# Redesigning a nanobody against a sugar ABC transporter permease

The target is a sugar ABC transporter permease from unclassified Cyanobacteriota.

Target sequence, possibly a single domain: MKVTISLNDPDLSDEALQRYVEALVPQVKEVDGVEDATLVPFNQALAVAGMTPKSVGGFLIGAMQAEVNFENIGKLWNFLKDRLANKSLEAAFEAPDGRKFTGKANNQEDFEFLMQQAEEFFKA

Starting nanobody, numbered sequentially rather than by an antibody scheme: QVQLVESGGGLVQAGGSLRLSCAASGASFSIDGMTWFRQAPGKEREFVAAVKWIDGSTTYLPSVKGRFTISRDNAKNTVYLQMSSLKPEDTAVYYCGGLFGDLDDPHEVTFYWGQGTQVTVSS

This is the structural model for those sequences.
């Protein structure tokens, strides 16, 4: 399962937010059941016609991506929930069968709720 | 983008009734059904009631079963929560939520929920 997390924090500059995510990626790699974790290359983003794409060092600002075994996705959630507290985020989940679940969370409580709804979606 | 707007909340005495409404903006339709959740201060957001489109089946939190009724207006993209015999422990912000998809790509879904409507039940 591929999980993409995009963070926003109105108290951080783009550069500070990117450094925060850069520090998280190696920690996410250490979570049990995570096979890989990376920043998101900007060339995967849709460019708006007539606009210059925005990035830091060739990556989407505030975004990371992980490959996780579905059985261990709860361990990734437990790791992330305390580290994403009081940040807003968008999460996208893509199962091997091609199903995709996307949602937004404005705080830790929303994040926990969003993760529960994602789990229910993929159980079906 | 889909926006869900809850309405109908307010202050009511114990034993009273309220009807909450959940309206979806635009031409978007929820794929599977709609769900009501609630969150009291300092507590986790909890499931309250759901309705499924495929068979019209309903599910309720045990503590509200027999007091709350979820329903759909077939002519509108609107879901209701009729609440009766309200108790102080029903005091919470009530949210509606659901899975929304593209009609051209129904295997990709986005979960949306509204900003909520406050229900306060006084003793």
């Amino acid at each position: 399962m591929k999980v993409t997390i995009s963070l926003n924090d109105p108290d951080l500059s783009d550069e500070a937010l990117q450094r925060y995510v850069e520090a998280l990626v190696p920690q996410v790699k250490e979570v049990d059941g995570v096979e890989d974790a990376t920043l998101v290359p900007f060339n995967q983003a849709l460019a708006v016609a007539g606009m210059t794409p925005k990035s830091v060092g060739g990556f989407l600002i505030g975004a990371m991506q992980a490959e996780v075994n579905f059985e261990n996705i709860g361990k990734l959630w437990n790791f992330l929930k305390d580290r994403l507290a009081n940040k807003s985020l968008e999460a996208a989940f893509e199962a091997p069968d091609g199903r995709k679940f996307t949602g937004k969370a404005n705080n830790q409580e929303d994040f926990e709720f969003l993760m529960q709804q994602a789990e229910e979606f993929f159980k079906a | 983008q889909v926006q869900l707007v809850e309405s109908g909340g307010g202050l009511v005495q114990a034993g009273g009734s309220l009807r909450l409404s959940c309206a979806a903006s635009g031409a978007s339709f929820s794929i599977d059904g709609m769900t009501w959740f609630r969150q009291a201060p300092g507590k986790e957001r909890e499931f309250v009631a759901a309705v499924k489109w495929i068979d019209g089946s309903t599910t309720y939190l045990p503590s509200v079963k027999g007091r709350f009724t979820i329903s759909r207006d077939n002519a509108k993209n609107t879901v209701y929560l009729q609440m009766s015999s309200l108790k102080p422990e029903d005091t919470a912000v009530y949210y509606c939520g659901g899975l929304f998809g593209d009609l051209d790509d129904p295997h990709e879904v986005t979960f949306y929920w509204g900003q909520g409507t406050q229900v306060t039940v006084s003793s």

All structures and binding outcomes here are computed predictions, not measurements.

## Round 1

The changes are p.Leu99Lys, p.His107Tyr, p.Glu108Asp and p.Phe111Pro, all in the binder's CDR3. Leu99 rests against target Phe101 and Phe121. His107 pairs its backbone with target Lys100, which Glu108 also touches. Phe111 pairs with target Thr102 and nestles among target Phe101, Phe113, Leu114 and Gln117.

After these changes, predicted affinity is far lower, and the binder cannot be placed reliably. Proline lacks the backbone NH used in strand pairing, and lysine brings charge to an aromatic patch, so either could be responsible.

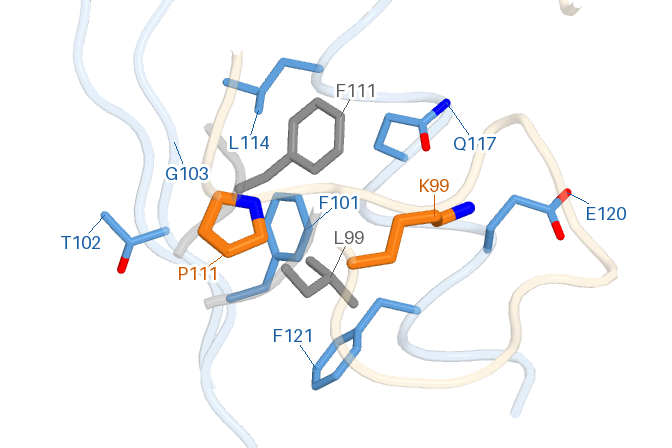
Changes p.Phe111Pro and p.Leu99Lys overlaid on the earlier pose near target Phe101, Thr102 and Phe121, with old side chains gray, new ones orange and target residues blue. The close-ups each come from a single predicted structure, whose polar contacts are dashed; the text follows the consensus of the predictions, so the two can differ.

## Round 2

This round combines p.Ile54Asp and p.Glu108Leu. Binder Ile54, in CDR2, has no lasting target contact, while Glu108 lies against target Lys100.

In silico, affinity declines sharply relative to the running best. No dependable binding geometry emerges, and the contacts do not explain why.

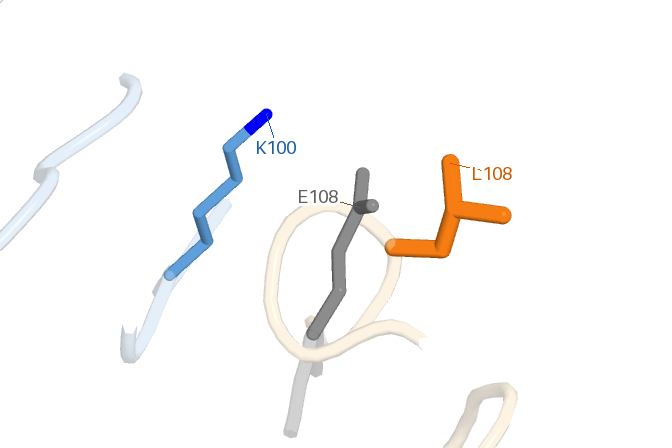
Change p.Glu108Leu overlaid on the earlier pose beside target Lys100.

## Round 3

Next come p.Asp32Tyr in CDR1, p.Ser57Lys in CDR2 and p.Leu99Met. Of the original residues, only Leu99 engages the target, at Phe101 and Phe121.

The predicted call is far worse, with the binder's position uncertain. Methionine preserves hydrophobic character and the other sites had no contacts to lose, so the cause is unclear.

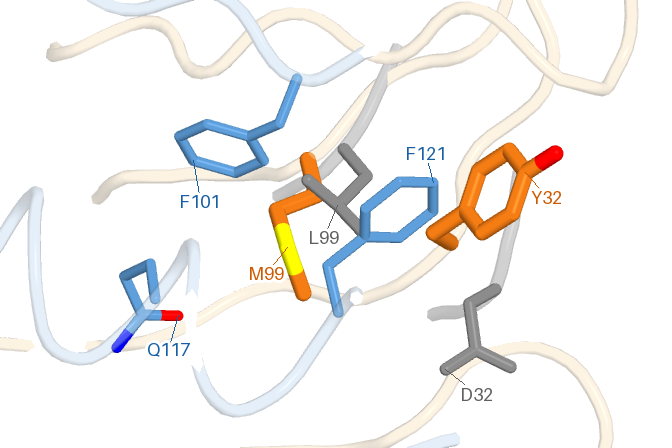
Changes p.Leu99Met and p.Asp32Tyr with target Phe101, Gln117 and Phe121.

## Round 4

CDR3 receives p.Gly101Arg and p.His107Arg. Binder Gly101 has no stable partner, and His107 pairs its backbone with target Lys100.

Modelled affinity turns out higher, making this the running best. Arg107 keeps the pairing, lies against target Gly98 and hydrogen-bonds to the backbone of target Asp97. Arg101 only grazes target Phe121, while framework Trp113 gains a hydrogen bond to the backbone of target Lys104. A long, positive donor at 107 plausibly suits the target's Asp97 loop, though neither change is tested alone.

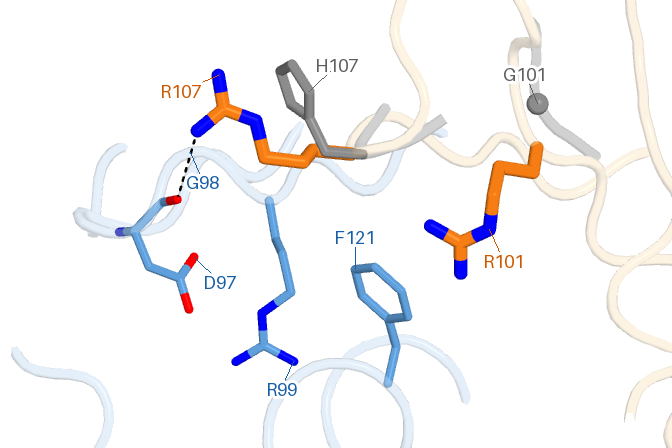
Changes p.His107Arg and p.Gly101Arg with target Asp97, Gly98, Arg99 and Phe121.

## Round 5

The changes are p.Asp105Phe, p.Arg107Ile and p.Val109Asn. Binder Asp105 brushes target Lys100, and Arg107 reaches target Asp97. Val109 pairs with the target backbone at Lys100 and Thr102 while touching target Phe101 and Phe121.

After these changes, computed affinity is much lower, with no trustworthy placement. Isoleucine's side chain cannot donate a hydrogen bond, and polar asparagine probably suits the aromatic patch poorly.

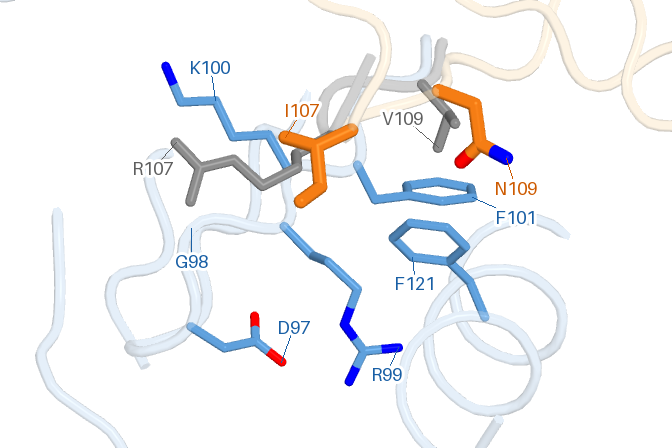
Changes p.Arg107Ile and p.Val109Asn overlaid on the earlier pose near target Asp97, Lys100, Phe101 and Phe121.

## Round 6

Here p.Asp32Tyr and p.Gly33Ser in CDR1 join p.Leu103Pro in CDR3. None of the outgoing residues consistently touches the target.

In silico, affinity improves over the running best, and all three changes carry forward. Tyr32 now leans on target Phe121, while Ser33 and Pro103 remain unengaged. The aromatic contact is a likely contributor, although loop shape may also matter.

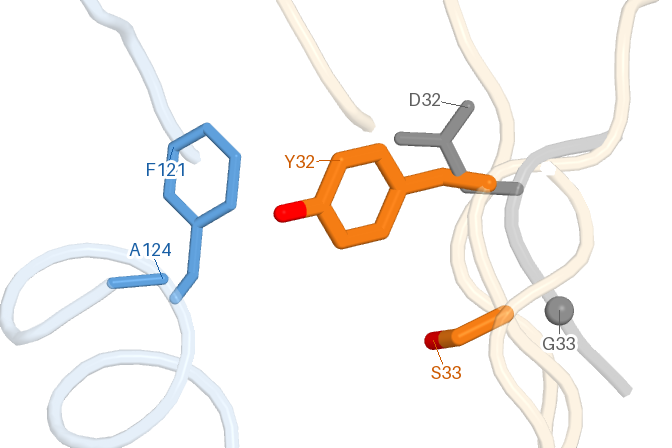
Changes p.Asp32Tyr and p.Gly33Ser with target Phe121 and Ala124.

## Round 7

This variant carries p.Tyr32Gly and p.Arg107Tyr. Binder Tyr32 touches target Phe121, while Arg107 bonds to target Asp97 and runs along target Gly98 and Arg99.

The computed call is far worse. Gly32 loses the aromatic contact, and Tyr107 keeps only its backbone pairing and target Arg99. Framework Gln39 and Arg45 release target Glu109 and Phe113, respectively, although binder Phe111 picks up the latter. Loosening both loops may shift the whole binder.

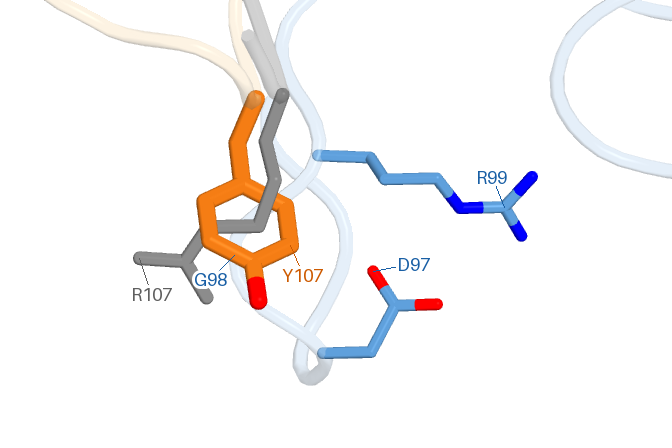
Change p.Arg107Tyr with target Asp97, Gly98 and Arg99.

## Round 8

The changes p.Arg107Lys, p.Val109Thr and p.Phe111Met fall along the CDR3 stretch that pairs with the target strand. Arg107 reaches target Asp97, while Val109 and Phe111 share target Phe101.

Predicted affinity turns out far lower, and the complex is poorly defined. Lysine retains the charge, so suspicion falls more on the added hydroxyl at 109 and the lost ring at 111.

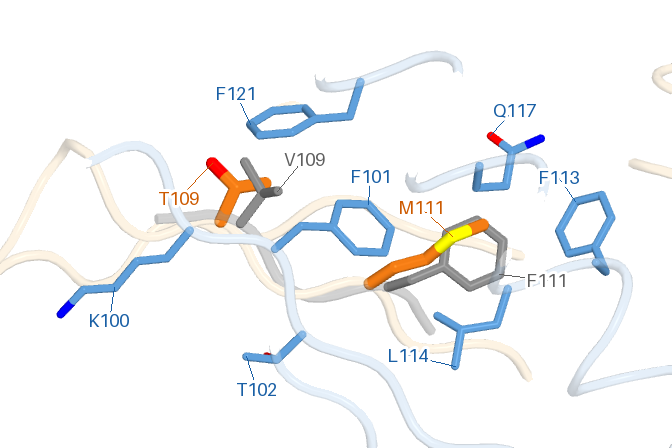
Changes p.Phe111Met and p.Val109Thr with target Phe101, Leu114, Gln117 and Phe121.

## Round 9

Next are p.Tyr32Leu, p.Thr35Leu and p.Arg107Asn. In CDR1, Tyr32 meets target Phe121 and Thr35 skims target Gln117. Arg107 spans target Asp97 to Arg99.

After these changes, expected affinity is far lower. Leu32 loses its contact and Leu35 adds nothing. Asn107 retains the backbone pairing and target Gly98 but seems too short to reach target Asp97.

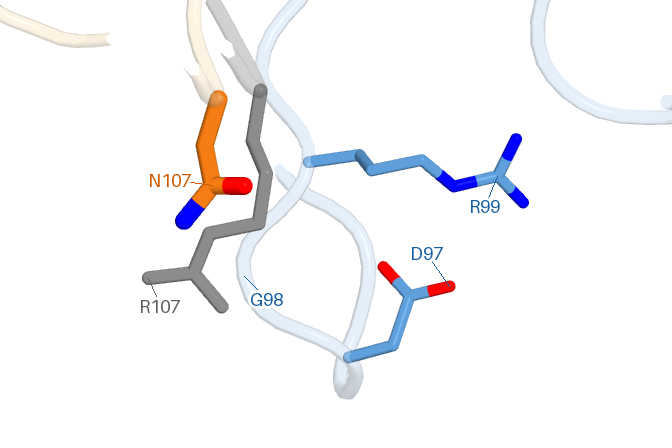
Change p.Arg107Asn with target Asp97, Gly98 and Arg99.

## Round 10

This round combines p.Thr35Leu, p.Glu108Trp and p.Phe111Gln. Binder Thr35 grazes target Gln117, Glu108 touches target Lys100, and Phe111 sits among target Phe101, Leu114 and Gln117.

In silico, affinity declines relative to the running best. Leu35 reaches target Phe113 and Trp108 adds a hydrogen bond to target Thr102, but Gln111 loses target Leu114. Losing the hydrophobic ring probably outweighs those gains.

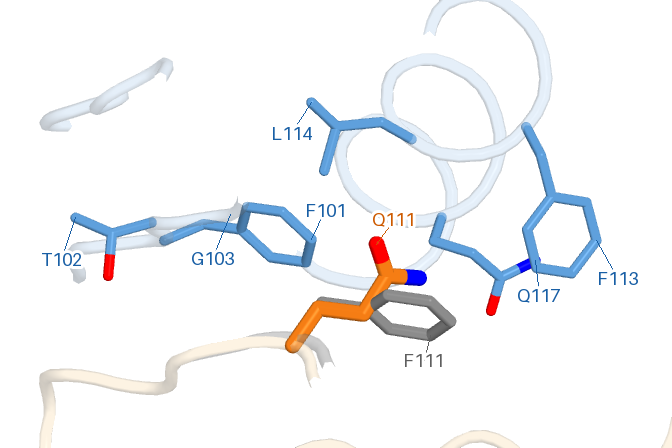
Change p.Phe111Gln with target Phe101, Thr102, Leu114 and Gln117.

## Round 11

The changes are p.Tyr32Phe and p.Phe111Val. Binder Tyr32 rests on target Phe121, and Phe111 bridges the target's strand at Phe101 and its helix at Leu114 and Gln117.

The modelled call is far worse. Phe32 disengages, Val111 loses target Gln117, and framework Arg45 leaves target Phe113. Valine is hydrophobic but may be too small to fill the space.

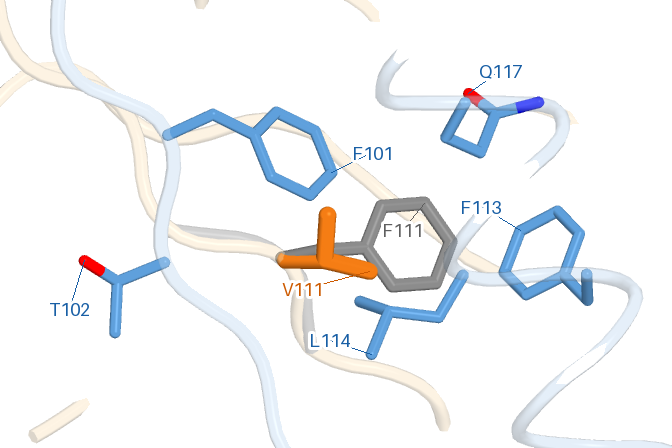
Change p.Phe111Val with target Phe101, Phe113, Leu114 and Gln117.

## Round 12

Now p.Tyr32Phe accompanies p.Arg107Thr and p.Glu108Ile. The outgoing residues touch the target at Phe121, the Asp97 loop and Lys100, respectively.

Computed affinity turns out lower. Phe32 and Ile108 preserve their contacts, and binder Thr110 gains a hydrogen bond to target Thr102. Thr107 keeps only its backbone pairing, making the lost hold on the loop the likeliest cost.

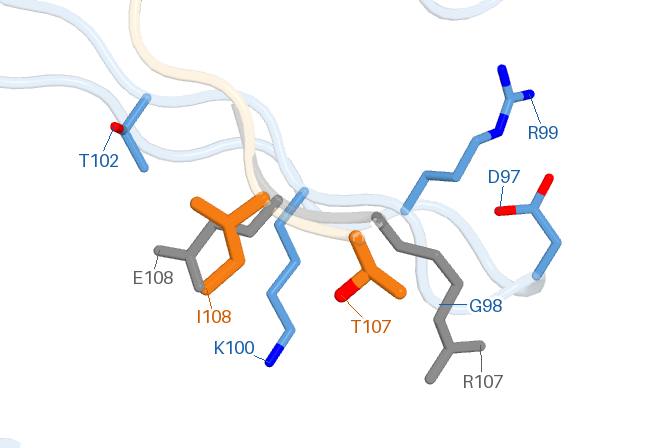
Changes p.Arg107Thr and p.Glu108Ile with target Asp97, Lys100 and Thr102.

## Round 13

CDR3 takes p.Leu99His, p.Arg107Thr, p.Thr110Ile and p.Phe111Arg. Binder Leu99 and Phe111 both press against target Phe101, Arg107 bonds to target Asp97, and Thr110 brushes target Thr102.

After these changes, predicted affinity is much lower, with no settled docking arrangement. Polar or charged groups probably fit the hydrophobic patch badly, compounding the shorter reach at 107.

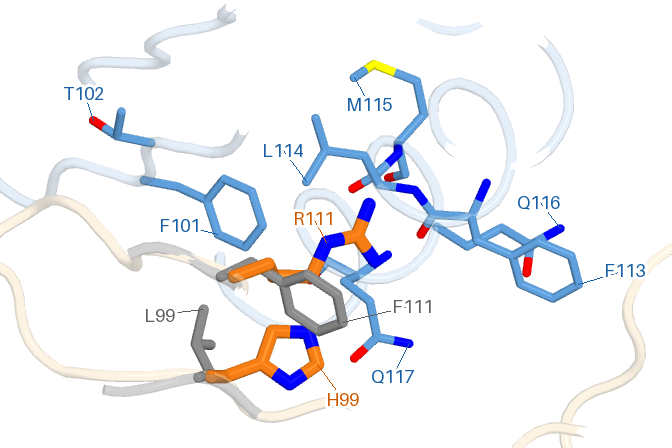
Changes p.Phe111Arg and p.Leu99His overlaid on the earlier pose near target Phe101, Leu114 and Gln117.

## Round 14

The changes are p.Tyr32Thr, p.Val109Glu and p.Phe111Ile. Binder Tyr32 touches target Phe121, Phe111 touches target Phe101, and Val109 touches both.

In silico, affinity falls steeply below that of the running best, and the binding mode is uncertain. Burying glutamate against aromatic rings is probably costly, as may be removing the binder's own rings.

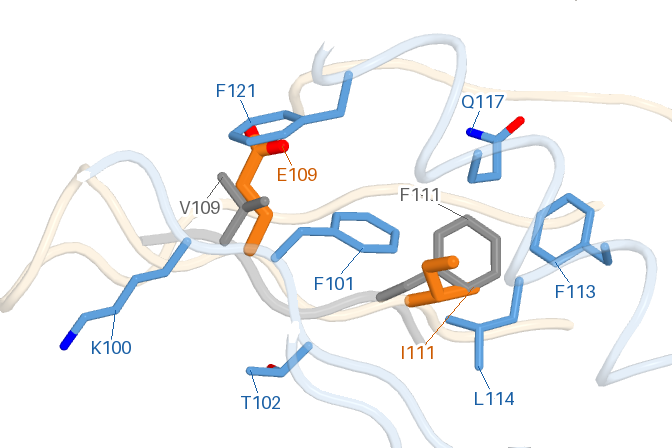
Changes p.Phe111Ile and p.Val109Glu with target Phe101, Leu114 and Phe121.

## Round 15

This variant has p.Tyr32Trp, p.Val109Trp, p.Thr110Glu and p.Phe111Asn. Binder Tyr32, Val109 and Phe111 together cover target Phe101 and Phe121, while Thr110 skims target Thr102.

The predicted call is far worse, with no reliable fit. Tryptophan may crowd the space valine occupies, while asparagine offers little hydrophobic surface at 111.

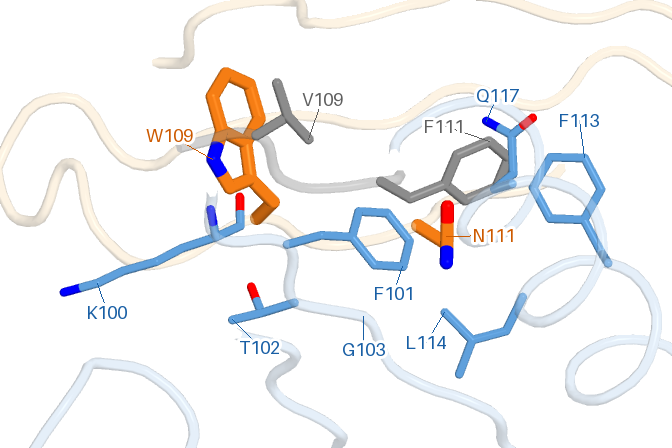
Changes p.Phe111Asn and p.Val109Trp with target Lys100, Phe101, Thr102 and Leu114.

## Round 16

Next come p.Tyr32Val, p.Arg107Gln, p.Thr110Ala and p.Phe111Asp. Binder Tyr32 meets target Phe121, Arg107 holds target Asp97, Thr110 grazes target Thr102, and Phe111 contacts target Phe101, Leu114 and Gln117.

Modelled affinity turns out far lower, and the binder's orientation is unresolved. Aspartate in a hydrophobic site is a plausible cause, alongside the lost charge at 107.

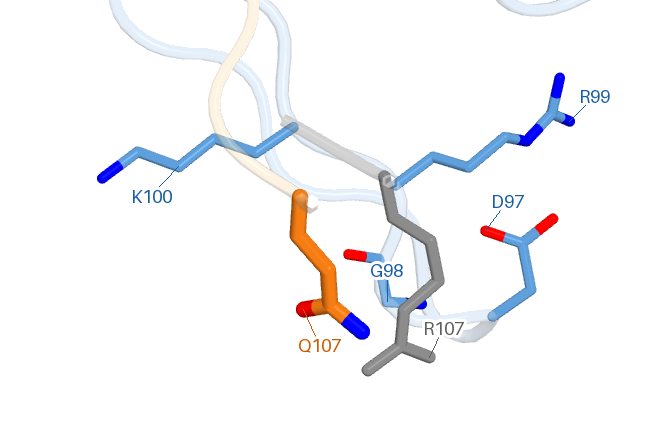
Change p.Arg107Gln overlaid on the earlier pose near target Asp97, Gly98, Arg99 and Lys100.

## Round 17

The changes are p.Leu99Met, p.Asp102Pro, p.Arg107Lys and p.Glu108Leu. Binder Leu99 touches target Phe101 and Phe121, and Asp102 has no regular partner. Arg107 holds the target's Asp97 loop, and Glu108 lies against target Lys100.

After these changes, predicted affinity is higher, and the variant becomes the running best. Met99 adds target Gln117, Lys107 keeps the bond to target Asp97 while releasing target Arg99, and Leu108 stays against target Lys100. Binder Asp105 now forms a salt bridge with that lysine, and Thr110 hydrogen-bonds to target Thr102.

CDR3 may be settling more closely, but no single change can claim the credit. Met99 and Leu108 also appear in earlier losing variants, so context seems to matter.

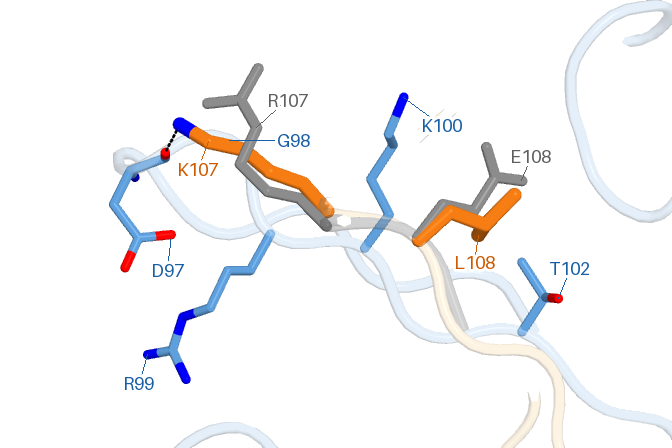
Changes p.Arg107Lys and p.Glu108Leu with target Asp97, Gly98, Lys100 and Thr102.

## Round 18

This round combines p.Thr35Leu, p.Lys107Asp and p.Phe111Ser. Binder Thr35 brushes target Gln117, Lys107 bonds to target Asp97, and Phe111 contacts target Phe101, Leu114 and Gln117.

In silico, affinity declines relative to the running best. Backbone pairing survives and Leu35 gains target Phe113, but Asp107 loses target Asp97 and Ser111 loses target Leu114 and Gln117. Charge repulsion and an underfilled hydrophobic site are plausible reasons.

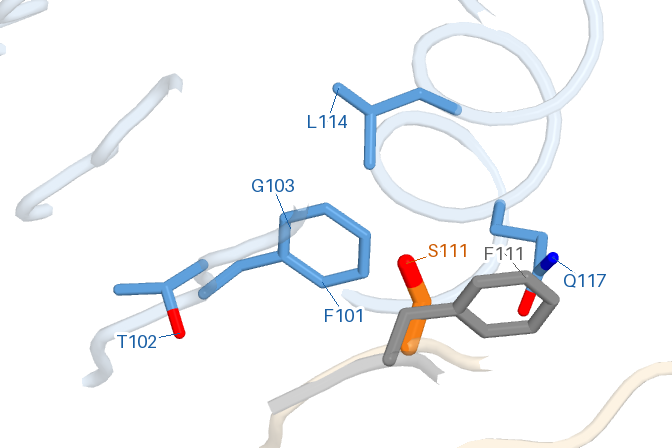
Change p.Phe111Ser with target Phe101, Thr102, Leu114 and Gln117.

## What this target wants from a binder

The overall best comes from round 17, retains the changes from rounds 4 and 6, and is predicted to bind far better than the start, with a confidently modelled interface.

Final sequence: QVQLVESGGGLVQAGGSLRLSCAASGASFSIYSMTWFRQAPGKEREFVAAVKWIDGSTTYLPSVKGRFTISRDNAKNTVYLQMSSLKPEDTAVYYCGGMFRPPDDPKLVTFYWGQGTQVTVSS

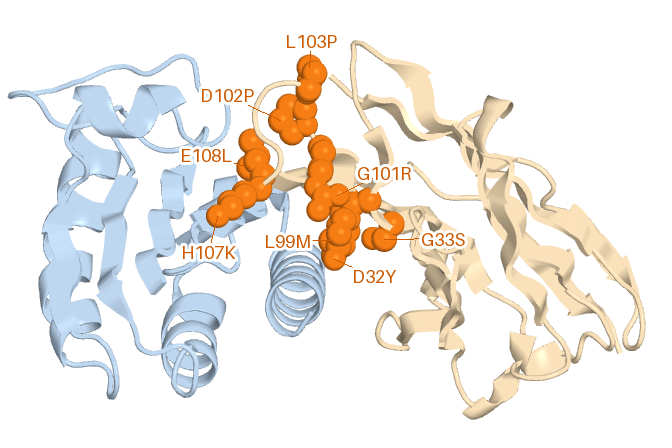
The whole final complex, with the target pale blue, the binder pale orange and side chains that differ from the start as orange spheres.

The predictions favor a CDR3 that pairs its backbone with target Lys100 and Thr102 through binder positions 107, 109 and 111. At 107 they favor a long, positive side chain, arginine or lysine, that reaches the backbone of target Asp97. They favor compact, hydrophobic valine at 109 and phenylalanine at 111, with methionine or leucine at 99 and tyrosine at 32 completing the cover over target Phe101 and Phe121.

Around this core, binder position 108 accepts glutamate or leucine, while Asp105 and Thr110 supply polar contacts to the target strand. Framework Phe37, Gln39, Arg45 and Trp113 hold the target helix around Glu109, Asp110 and Phe113, though no alternatives are tested there.

The predictions disfavor neutral or acidic replacements for the positive residue at 107, polar or bulky residues at 109, lysine or histidine at 99, and every tested replacement of Phe111 or Tyr32. Because all these changes come in combinations, the preferences are inferences from recurring patterns.